# Reading the interface of an antibody Fv with a carboxypeptidase-like regulatory domain

The starting design is an antibody Fv modelled against a carboxypeptidase-like regulatory domain-containing protein from Bacteroidota, sitting mostly on the target's loops. All structures and binding outcomes here are computer predictions, not measurements. Numbering runs sequentially along each chain.

Target: MVITGKVTDQTTGEALTGVKVALEGSDMKAYTDFDGVFRFENVKPGEYDLTATFISYNRNEVHKFNPGRDGTHLEIKMQTAY

Starting design: VH: QVQLVQSGAEVKKPGSSVKVSCKASGGTLGNLVVSWVRQAPGQGLEWMGWILVVSGKTNYAQKFQGRVIITADESSNTAYMELNSLKSEDTAVYYCAKYQYLRDPKYPPHLSLVEQIWGQGTMVTVSS VL: DIVLTQTPLSLPVSLGDQASISCRSSQSLLYRSGRSSLHWYLQKPGQSPKLLIYKASLRLSGVPDRFSGSGSGTDFTLKISRVEAEDLGVYFCSQRMESSPLTFGAGTKLELK

The two are predicted to dock like this:
Amino acid sequence: MVITGKVTDQTTGEALTGVKVALEGSDMKAYTDFDGVFRFENVKPGEYDLTATFISYNRNEVHKFNPGRDGTHLEIKMQTAY
Amino acid sequence: QVQLVQSGAEVKKPGSSVKVSCKASGGTLGNLVVSWVRQAPGQGLEWMGWILVVSGKTNYAQKFQGRVIITADESSNTAYMELNSLKSEDTAVYYCAKYQYLRDPKYPPHLSLVEQIWGQGTMVTVSS
Amino acid sequence: DIVLTQTPLSLPVSLGDQASISCRSSQSLLYRSGRSSLHWYLQKPGQSPKLLIYKASLRLSGVPDRFSGSGSGTDFTLKISRVEAEDLGVYFCSQRMESSPLTFGAGTKLELK
């Protein structure tokens, strides 16, 4: 199954490129593209924590995401570290 | 300071291909977005596509879809643009440009993605 | 696709003049922050473009304060308070809105009378 998502700056609404998104408990990671979009392919059904990491931004954590229950698309709004 | 250094000028025949290189020095391509933009003699700037270097993901302008291939090699710190099936209308200077996140003085932690650093350009002439 | 229309296409000046260049967007470039995704470049003869102003009004470090940008949404202006010889060349506006192709204005050539 596929998980997709979009990462934006919470204040400006601008898409964030090059954000590392990690699927916790696995070796899977993805980076957001020019439109702020990330994708994980071949994800086994289940419940996952995700983390988004970007320079000058607070680490964003998504807990207990289940693509079968919550949909396969995630919106991540990141806050600057100041 | 990061600089982008492009390969030298090329003269090509119609129907052939060209591959232009763009090497970063004084820094890395890293998780950078590299865009390719061309400028025909006496004309404006025309965006061709971009690559997110860390993932290899590309996006091409519709005009060039099927003819352009943009790649990057992190180990050599170099991005490439290949344009196939060249025509005389493809005569132009080809630029690589590195997108950089720039701070907003009003919102200092916020970053703006902008084409800040450009290569010196590569003249490609297509003539019989 | 977002079209950027620059006026004038040619702007003859004397050194020391004020110069004003307009860029109009076919669609709003405004973000929720109140910033607009409109940028200004200078391309001197035989050189690659250099960024001057980003997000309509933010001057890149090292750019002289005689350059100022203004405008929001669809209508934008670049002003040069006193033109110097190093300012001659072609000025381009550009936009980078998500989900749209990157586009540029046709350019404004700042040249001596």
């Amino acid at each position: 199954m596929v998980i997709t998502g979009k990462v934006t700056d919470q204040t400006t609404g601008e898409a964030l490129t090059g954000v590392k998104v990690a699927l916790e408990g696995s070796d899977m990671k993805a980076y957001t593209d020019f439109d702020g979009v990330f994708r994980f392919e071949n994800v086994k059904p289940g419940e996952y924590d995700l983390t988004a990491t970007f320079i000058s931004y607070n680490r964003n954590e998504v807990h207990k995401f289940n693509p079968g229950r919550d949909g396969t698309h995630l919106e991540i709004k990141m806050q600057t570290a100041y | 300071q990061v600089q982008l250094v492009q390969s030298g000028a090329e003269v090509k025949k119609p129907g052939s291909s060209v591959k232009v290189s763009c090497k970063a020095s004084g820094g890395t391509l890293g998780n950078l977005v590299v865009s390719w933009v061309r400028q025909a003699p006496g004309q404006g700037l025309e965006w061709m596509g971009w690559i997110l270097v860390v993932s290899g993901k590309t996006n091409y302008a519709q005009k060039f879809q099927g003819r352009v291939i943009i790649t990057a090699d992190e180990s050599s710190n170099t991005a490439y643009m290949e344009l196939n099936s060249l025509k005389s209308e493809d005569t132009a200077v080809y630029y690589c440009a590195k997108y950089q996140y720039l701070r907003d003085p009003k919102y200092p932690p916020h970053l703006s993605l902008v084409e800040q650093i450009w290569g010196q350009g590569t003249m490609v002439t297509v003539s019989s | 696709d977002i079209v950027l229309t620059q006026t004038p296409l040619s702007l003859p000046v004397s050194l020391g003049d004020q110069a004003s260049i307009s860029c109009r967007s076919s669609q709003s470039l405004l973000y929720r922050s109140g910033r607009s995704s409109l940028h200004w470049y200078l391309q001197k003869p035989g050189q690659s473009p250099k960024l001057l102003i980003y997000k309509a009004s933010l001057r890149l470090s090292g750019v002289p304060d005689r350059f100022s940008g203004s405008g929001s949404g669809t209508d934008f202006t670049l002003k040069i308070s006193r033109v110097e010889a190093e300012d001659l060349g072609v000025y381009f506006c550009s936009q980078r809105m998500e989900s749209s192709p990157l586009t540029f204005g046709a350019g404004t050539k700042l040249e001596l009378k």

Heavy Val33, Trp50, Tyr99 and Leu113 gather around target Phe34, together with light Arg96. Heavy CDR-H3 reaches across to target Phe54, Tyr57 and Tyr82, while light CDR-L1 lies along the target loop from Gln10 to Glu14. Salt bridges join heavy Lys57 to target Asp33, light Lys55 to target Glu14, and light Glu98 to target Lys6.

Each candidate is built from the reference, the best design so far, and compared with it.

## Serine in place of light Arg32

What happens when this long CDR-L1 side chain is shortened?

Result: Predicted affinity is about the same, and the starting design remains the reference. Arginine hydrogen-bonds to the backbone of target Gln10 and Thr11, whereas serine bonds to that of Thr12. One grip on the loop may substitute for another.

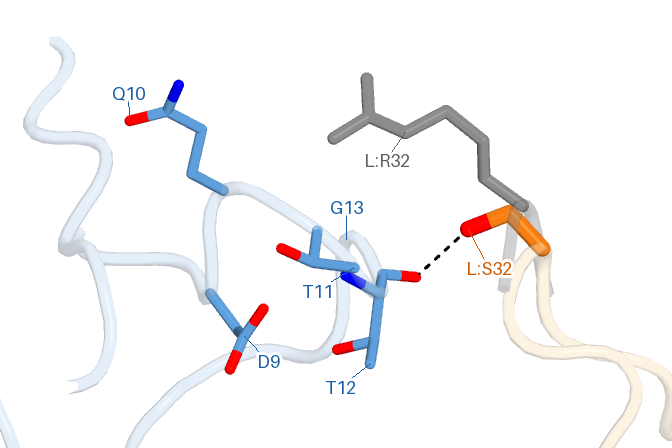
Serine in place of light Arg32 near target Gln10, Thr11 and Thr12, with the old side chain gray, the new one orange and target residues blue. Here and below, any dashes link polar atoms that lie close in one sampled model; some don't hold up in repeat predictions, and the text doesn't count them.

## Arginine in place of heavy Tyr107, valine in place of light Leu30, glycine in place of light Ser33

How does one swap in CDR-H3 combine with two in CDR-L1?

Result: The calculation disfavors the candidate. Of the original residues, only light Ser33 has a steady contact, against target Thr12. The new complex cannot be placed reliably, so contacts cannot identify the cause.

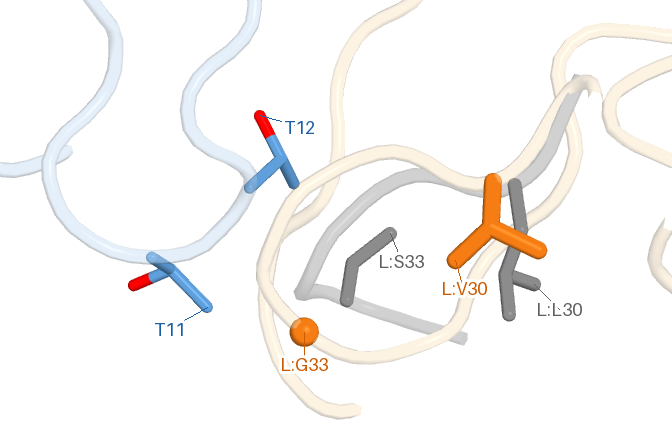
Glycine in place of light Ser33 and valine in place of light Leu30, with target Thr11 and Thr12.

## Glycine in place of light Arg96

What follows from removing this CDR-L3 side chain?

Result: This is a poorer predicted binder, with no dependable pose. Arginine's long stem lies against target Phe34. Glycine probably leaves a gap beside that ring and may also loosen the loop.

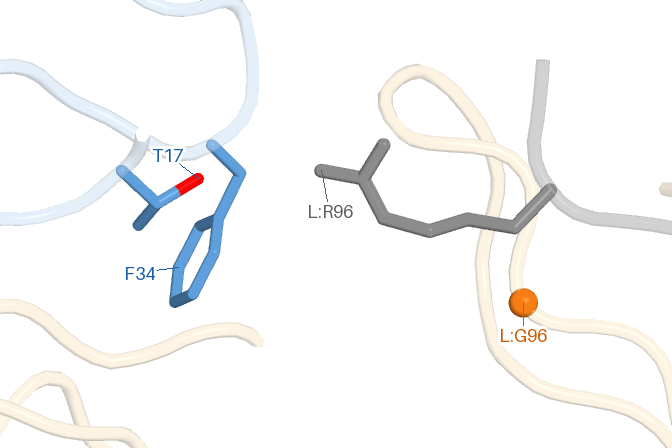
Glycine in place of light Arg96, beside target Thr17 and Phe34.

## Aspartate in place of heavy Lys57

How does reversing a charge in CDR-H2 affect predicted binding?

Result: The calculation sees little difference, and the reference stands. The salt bridge to target Asp33 disappears, and aspartate only grazes target Phe34. Heavy Leu52 and Asn59 now meet that ring as heavy Tyr99 leaves it, a rearrangement that may compensate.

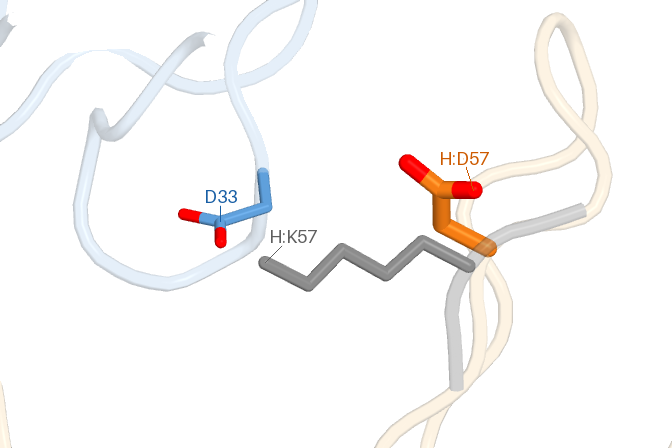
Aspartate in place of heavy Lys57, beside target Asp33.

## Isoleucine in place of heavy Val54, arginine in place of heavy Tyr107, glycine in place of light Ser33

What if a CDR-H2 swap accompanies these CDR-H3 and CDR-L1 swaps?

Result: Predicted affinity increases, and all three enter the reference. Isoleucine rests on target Tyr31 as valine did, offering slightly more nonpolar surface. Heavy Arg107 makes no steady contact, and light Gly33 just brushes target Thr11. Heavy Pro108 gains contact with target Thr11, and heavy Leu113 with Thr17.

The arginine and glycine also appeared in the disfavored candidate containing light Val30, so the accompanying swap matters. No single swap can take the credit.

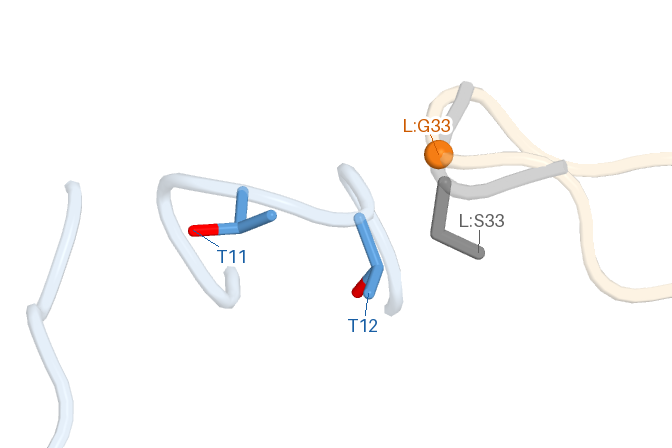
Glycine in place of light Ser33, near target Thr11 and Thr12.

## Leucine in place of heavy His110, serine in place of light Arg32, glutamine in place of light Glu98

How do these swaps across CDR-H3, CDR-L1 and CDR-L3 fare together?

Result: They bring a predicted loss. Leucine does not keep histidine's contact with target Thr12. Serine bonds to the target backbone at Thr12 but gives up Gln10. Glutamine stays against target Ala15 without the salt bridge to Lys6. Any of these might contribute.

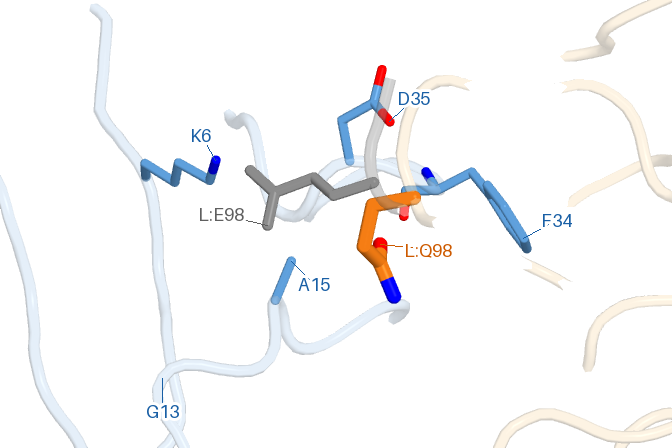
Glutamine in place of light Glu98, near target Lys6, Ala15 and Asp35.

## Tyrosine in place of heavy Ile54

What does an aromatic ring do at this CDR-H2 position?

Result: Predicted affinity falls sharply, and no reliable pose emerges. Valine and isoleucine both fit against target Tyr31, so the space probably suits a compact branched side chain better than a long, rigid ring.

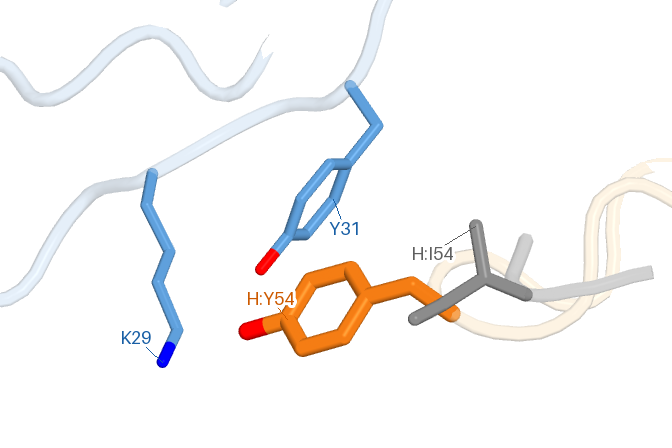
Tyrosine in place of heavy Ile54, near target Lys29 and Tyr31.

## Tyrosine in place of heavy Leu52, isoleucine in place of light Tyr31, lysine in place of light Ser99

How does the design respond to these swaps in CDR-H2, CDR-L1 and CDR-L3?

Result: The candidate is strongly disfavored by the calculation. In the reference, heavy Leu52 lies against target Asp33, light Tyr31 against Glu14, and light Ser99 makes a backbone hydrogen bond to Asp35. Crowding or lost packing is plausible, but the new pose is too uncertain to say.

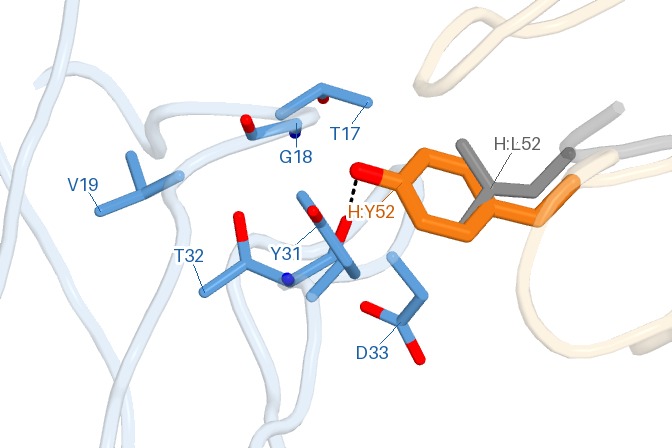
Tyrosine in place of heavy Leu52, near target Tyr31, Thr32 and Asp33.

## Glutamine in place of light Glu98

What does neutralizing this CDR-L3 charge do by itself?

Result: Predicted affinity is lower. Glutamine keeps the contact with target Ala15 but loses the Lys6 salt bridge and the contact with Asp35. Heavy Tyr99 and Leu113 also leave target Phe34. In this reference, the charge appears to help seat the Fv.

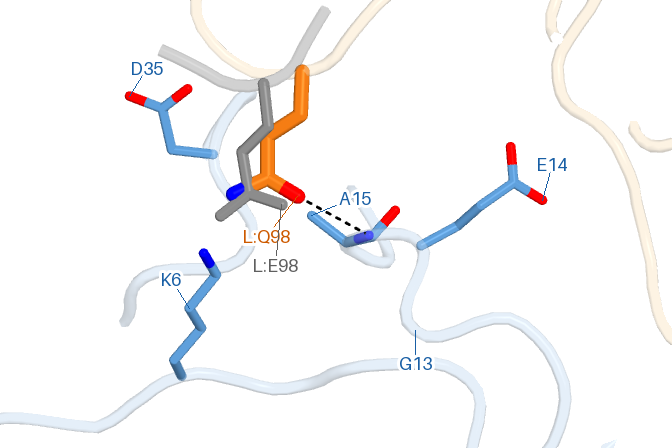
Glutamine in place of light Glu98, with target Lys6, Ala15 and Asp35.

## Tryptophan in place of light Tyr31, tryptophan in place of light Glu98, tyrosine in place of light Ser99

What comes of larger aromatics in CDR-L1 and CDR-L3?

Result: The predicted loss is large, with no trustworthy pose. The original residues meet a mostly polar surface that includes target Lys6, Glu14 and Asp35. The rings remove a salt bridge partner and may crowd this surface, though their effects cannot be separated.

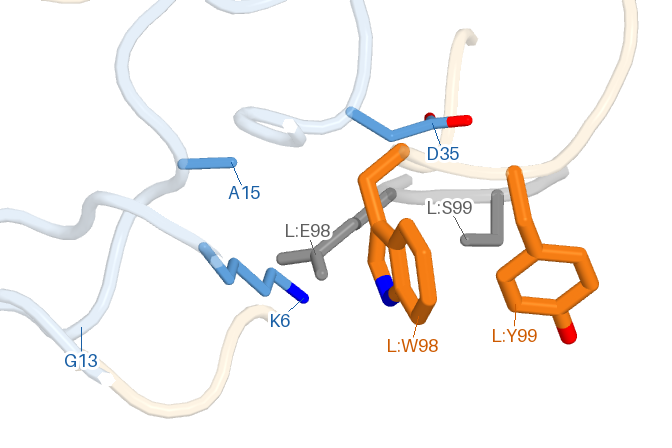
Tryptophan in place of light Glu98 and tyrosine in place of light Ser99, near target Lys6, Ala15 and Asp35.

## Methionine in place of heavy Glu115

Does the choice of side chain matter near the base of CDR-H3?

Result: The calculation favors methionine, which joins the reference. Neither residue steadily touches the target. Light Arg32 gains packing on target Thr12, while heavy Pro108 and Leu111 lose contacts. These shifts do not explain the gain, which may come indirectly through the loop's shape or charge.

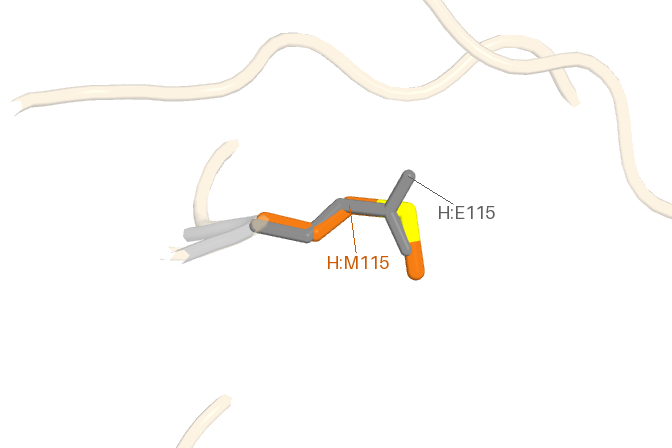
Methionine in place of heavy Glu115, with no target residue near enough to show.

## Serine in place of heavy Val33, asparagine in place of heavy Pro108, lysine in place of light Ser99

How do these polar swaps in CDR-H1, CDR-H3 and CDR-L3 compare?

Result: The candidate is a much poorer predicted binder. Yet serine still meets target Phe34, lysine keeps the backbone bond to target Asp35, and heavy position 108 has no steady contact before or after. Heavy Leu32 does lose target Thr17. The contacts explain little, although serine offers Phe34 less nonpolar surface and losing proline may relax CDR-H3.

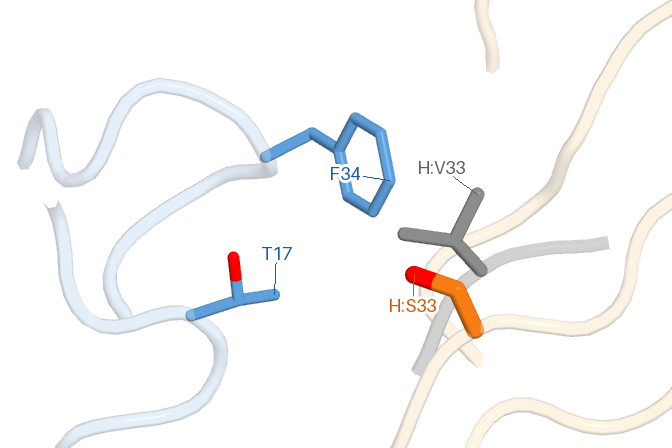
Serine in place of heavy Val33, beside target Thr17 and Phe34.

## Arginine in place of heavy Pro109

What does a long, charged side chain do here in CDR-H3?

Result: Predicted affinity hardly moves, so proline stays. Proline only skims target Thr80, whereas arginine lies against Thr80 and Tyr82 and hydrogen-bonds to the Tyr82 backbone. Greater flexibility may offset the added contacts.

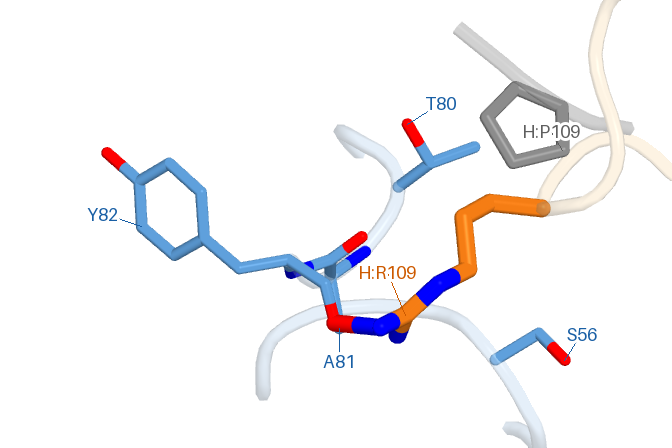
Arginine in place of heavy Pro109, near target Thr80 and Tyr82.

## Asparagine in place of heavy Tyr101

How does a small amide compare with this CDR-H3 ring?

Result: Predicted affinity decreases. Tyrosine both packs against target Phe54 and hydrogen-bonds to the backbone of target Thr17. Asparagine loses the bond and scarcely reaches Phe54, suggesting it is too short for either job.

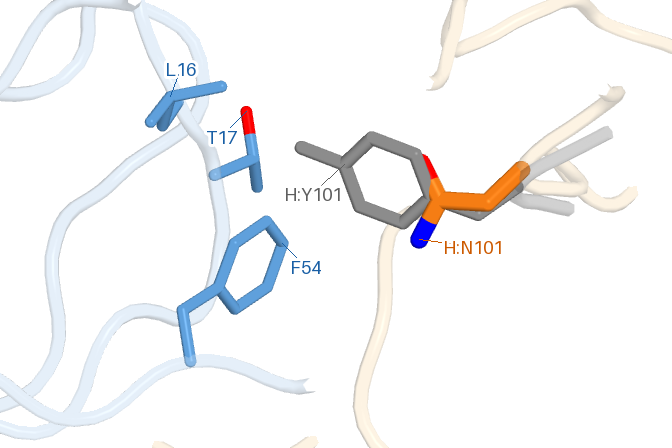
Asparagine in place of heavy Tyr101, with target Leu16, Thr17 and Phe54.

## Histidine in place of heavy Leu32, arginine in place of heavy Pro109, arginine in place of heavy Leu111

What is the effect of one CDR-H1 swap and two CDR-H3 arginines?

Result: The combination is disfavored by the calculation. Histidine loses leucine's packing on target Thr17. Heavy Arg109 meets target Tyr82, while heavy Arg111 grazes only Ser56, where leucine skimmed Phe54 through Tyr57. Since Arg109 alone was neutral, replacing one or both leucines is the likelier cause.

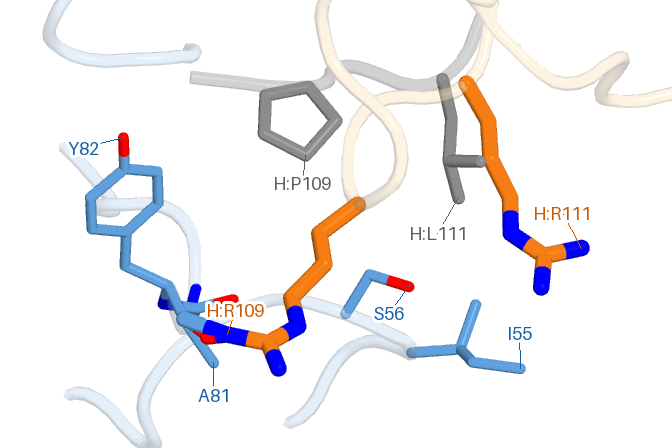
Arginine in place of heavy Pro109 and Leu111 near target Ile55, Ser56 and Tyr82, with the old binder overlaid on the new pose.

## Isoleucine in place of heavy Asn31, leucine in place of heavy His110, glutamine in place of light Glu98

What happens when a CDR-H1 swap joins these CDR-H3 and CDR-L3 swaps?

Result: There is a predicted gain, and all three are kept. Isoleucine packs against target Tyr31, where the reference's asparagine has no steady contact. Leucine trades histidine's Asp9 hydrogen bond and Thr11 contact for packing on target Thr12. Glutamine loses the salt bridge to target Lys6 but bonds to the Ala15 backbone. Light Arg35 also gains a salt bridge to target Glu14.

Glutamine alone was disfavored in an earlier reference, so its value may depend on its company. Nothing isolates the source of this gain.

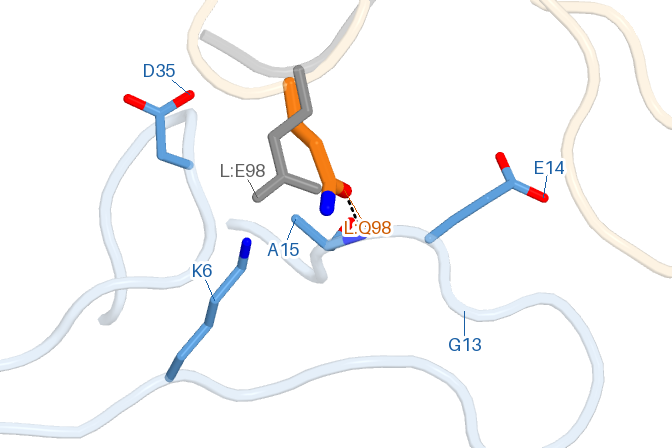
Glutamine in place of light Glu98, near target Lys6, Glu14 and Ala15.

## What this target wants from a binder

That last candidate is the best overall, a far better predicted binder than the start, with a confidently modelled interface. It carries heavy Ile31, Ile54, Arg107, Leu110 and Met115, and light Gly33 and Gln98.

Final design: VH: QVQLVQSGAEVKKPGSSVKVSCKASGGTLGILVVSWVRQAPGQGLEWMGWILVISGKTNYAQKFQGRVIITADESSNTAYMELNSLKSEDTAVYYCAKYQYLRDPKRPPLLSLVMQIWGQGTMVTVSS VL: DIVLTQTPLSLPVSLGDQASISCRSSQSLLYRGGRSSLHWYLQKPGQSPKLLIYKASLRLSGVPDRFSGSGSGTDFTLKISRVEAEDLGVYFCSQRMQSSPLTFGAGTKLELK

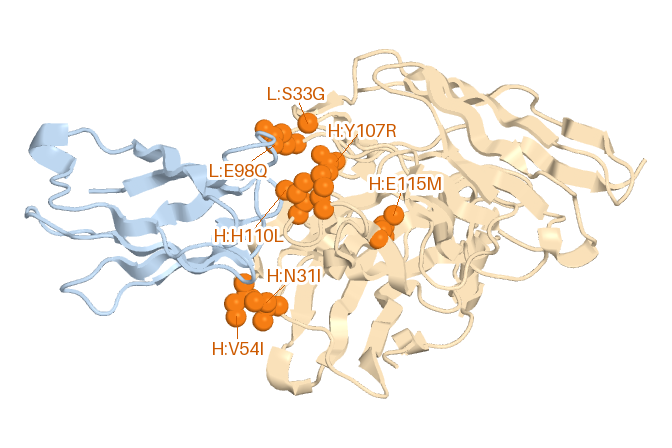
The final complex, with the target pale blue, the binder pale orange and side chains that differ from the start as orange spheres.

The predictions favor keeping target Phe34 enclosed by heavy Val33, Trp50, Tyr99 and Leu113 and the long side chain of light Arg96. They favor branched nonpolar residues at heavy 31 and 54 against target Tyr31, though both isoleucines arrived with other swaps. Heavy 101 is best served by a ring with a hydrogen-bonding tip that spans target Phe54 and Thr17. Methionine is favored over glutamate at heavy 115, despite making no steady contact.

On the polar side, the best model has light Arg32 and Gln98 bonding to target backbone, and light Arg35 and Lys55 pairing with target Glu14. Light 32 and heavy 57 and 109 each tolerate a very different side chain, so an extra bond need not raise predicted affinity.

The predictions argue against tyrosine at heavy 54, glycine at light 96, asparagine at heavy 101, and neutralizing light Glu98 on its own. Bulky residues at light 99 and polar replacements for heavy Leu32, Val33 and Leu111 also warrant caution, although they were disfavored only in combinations.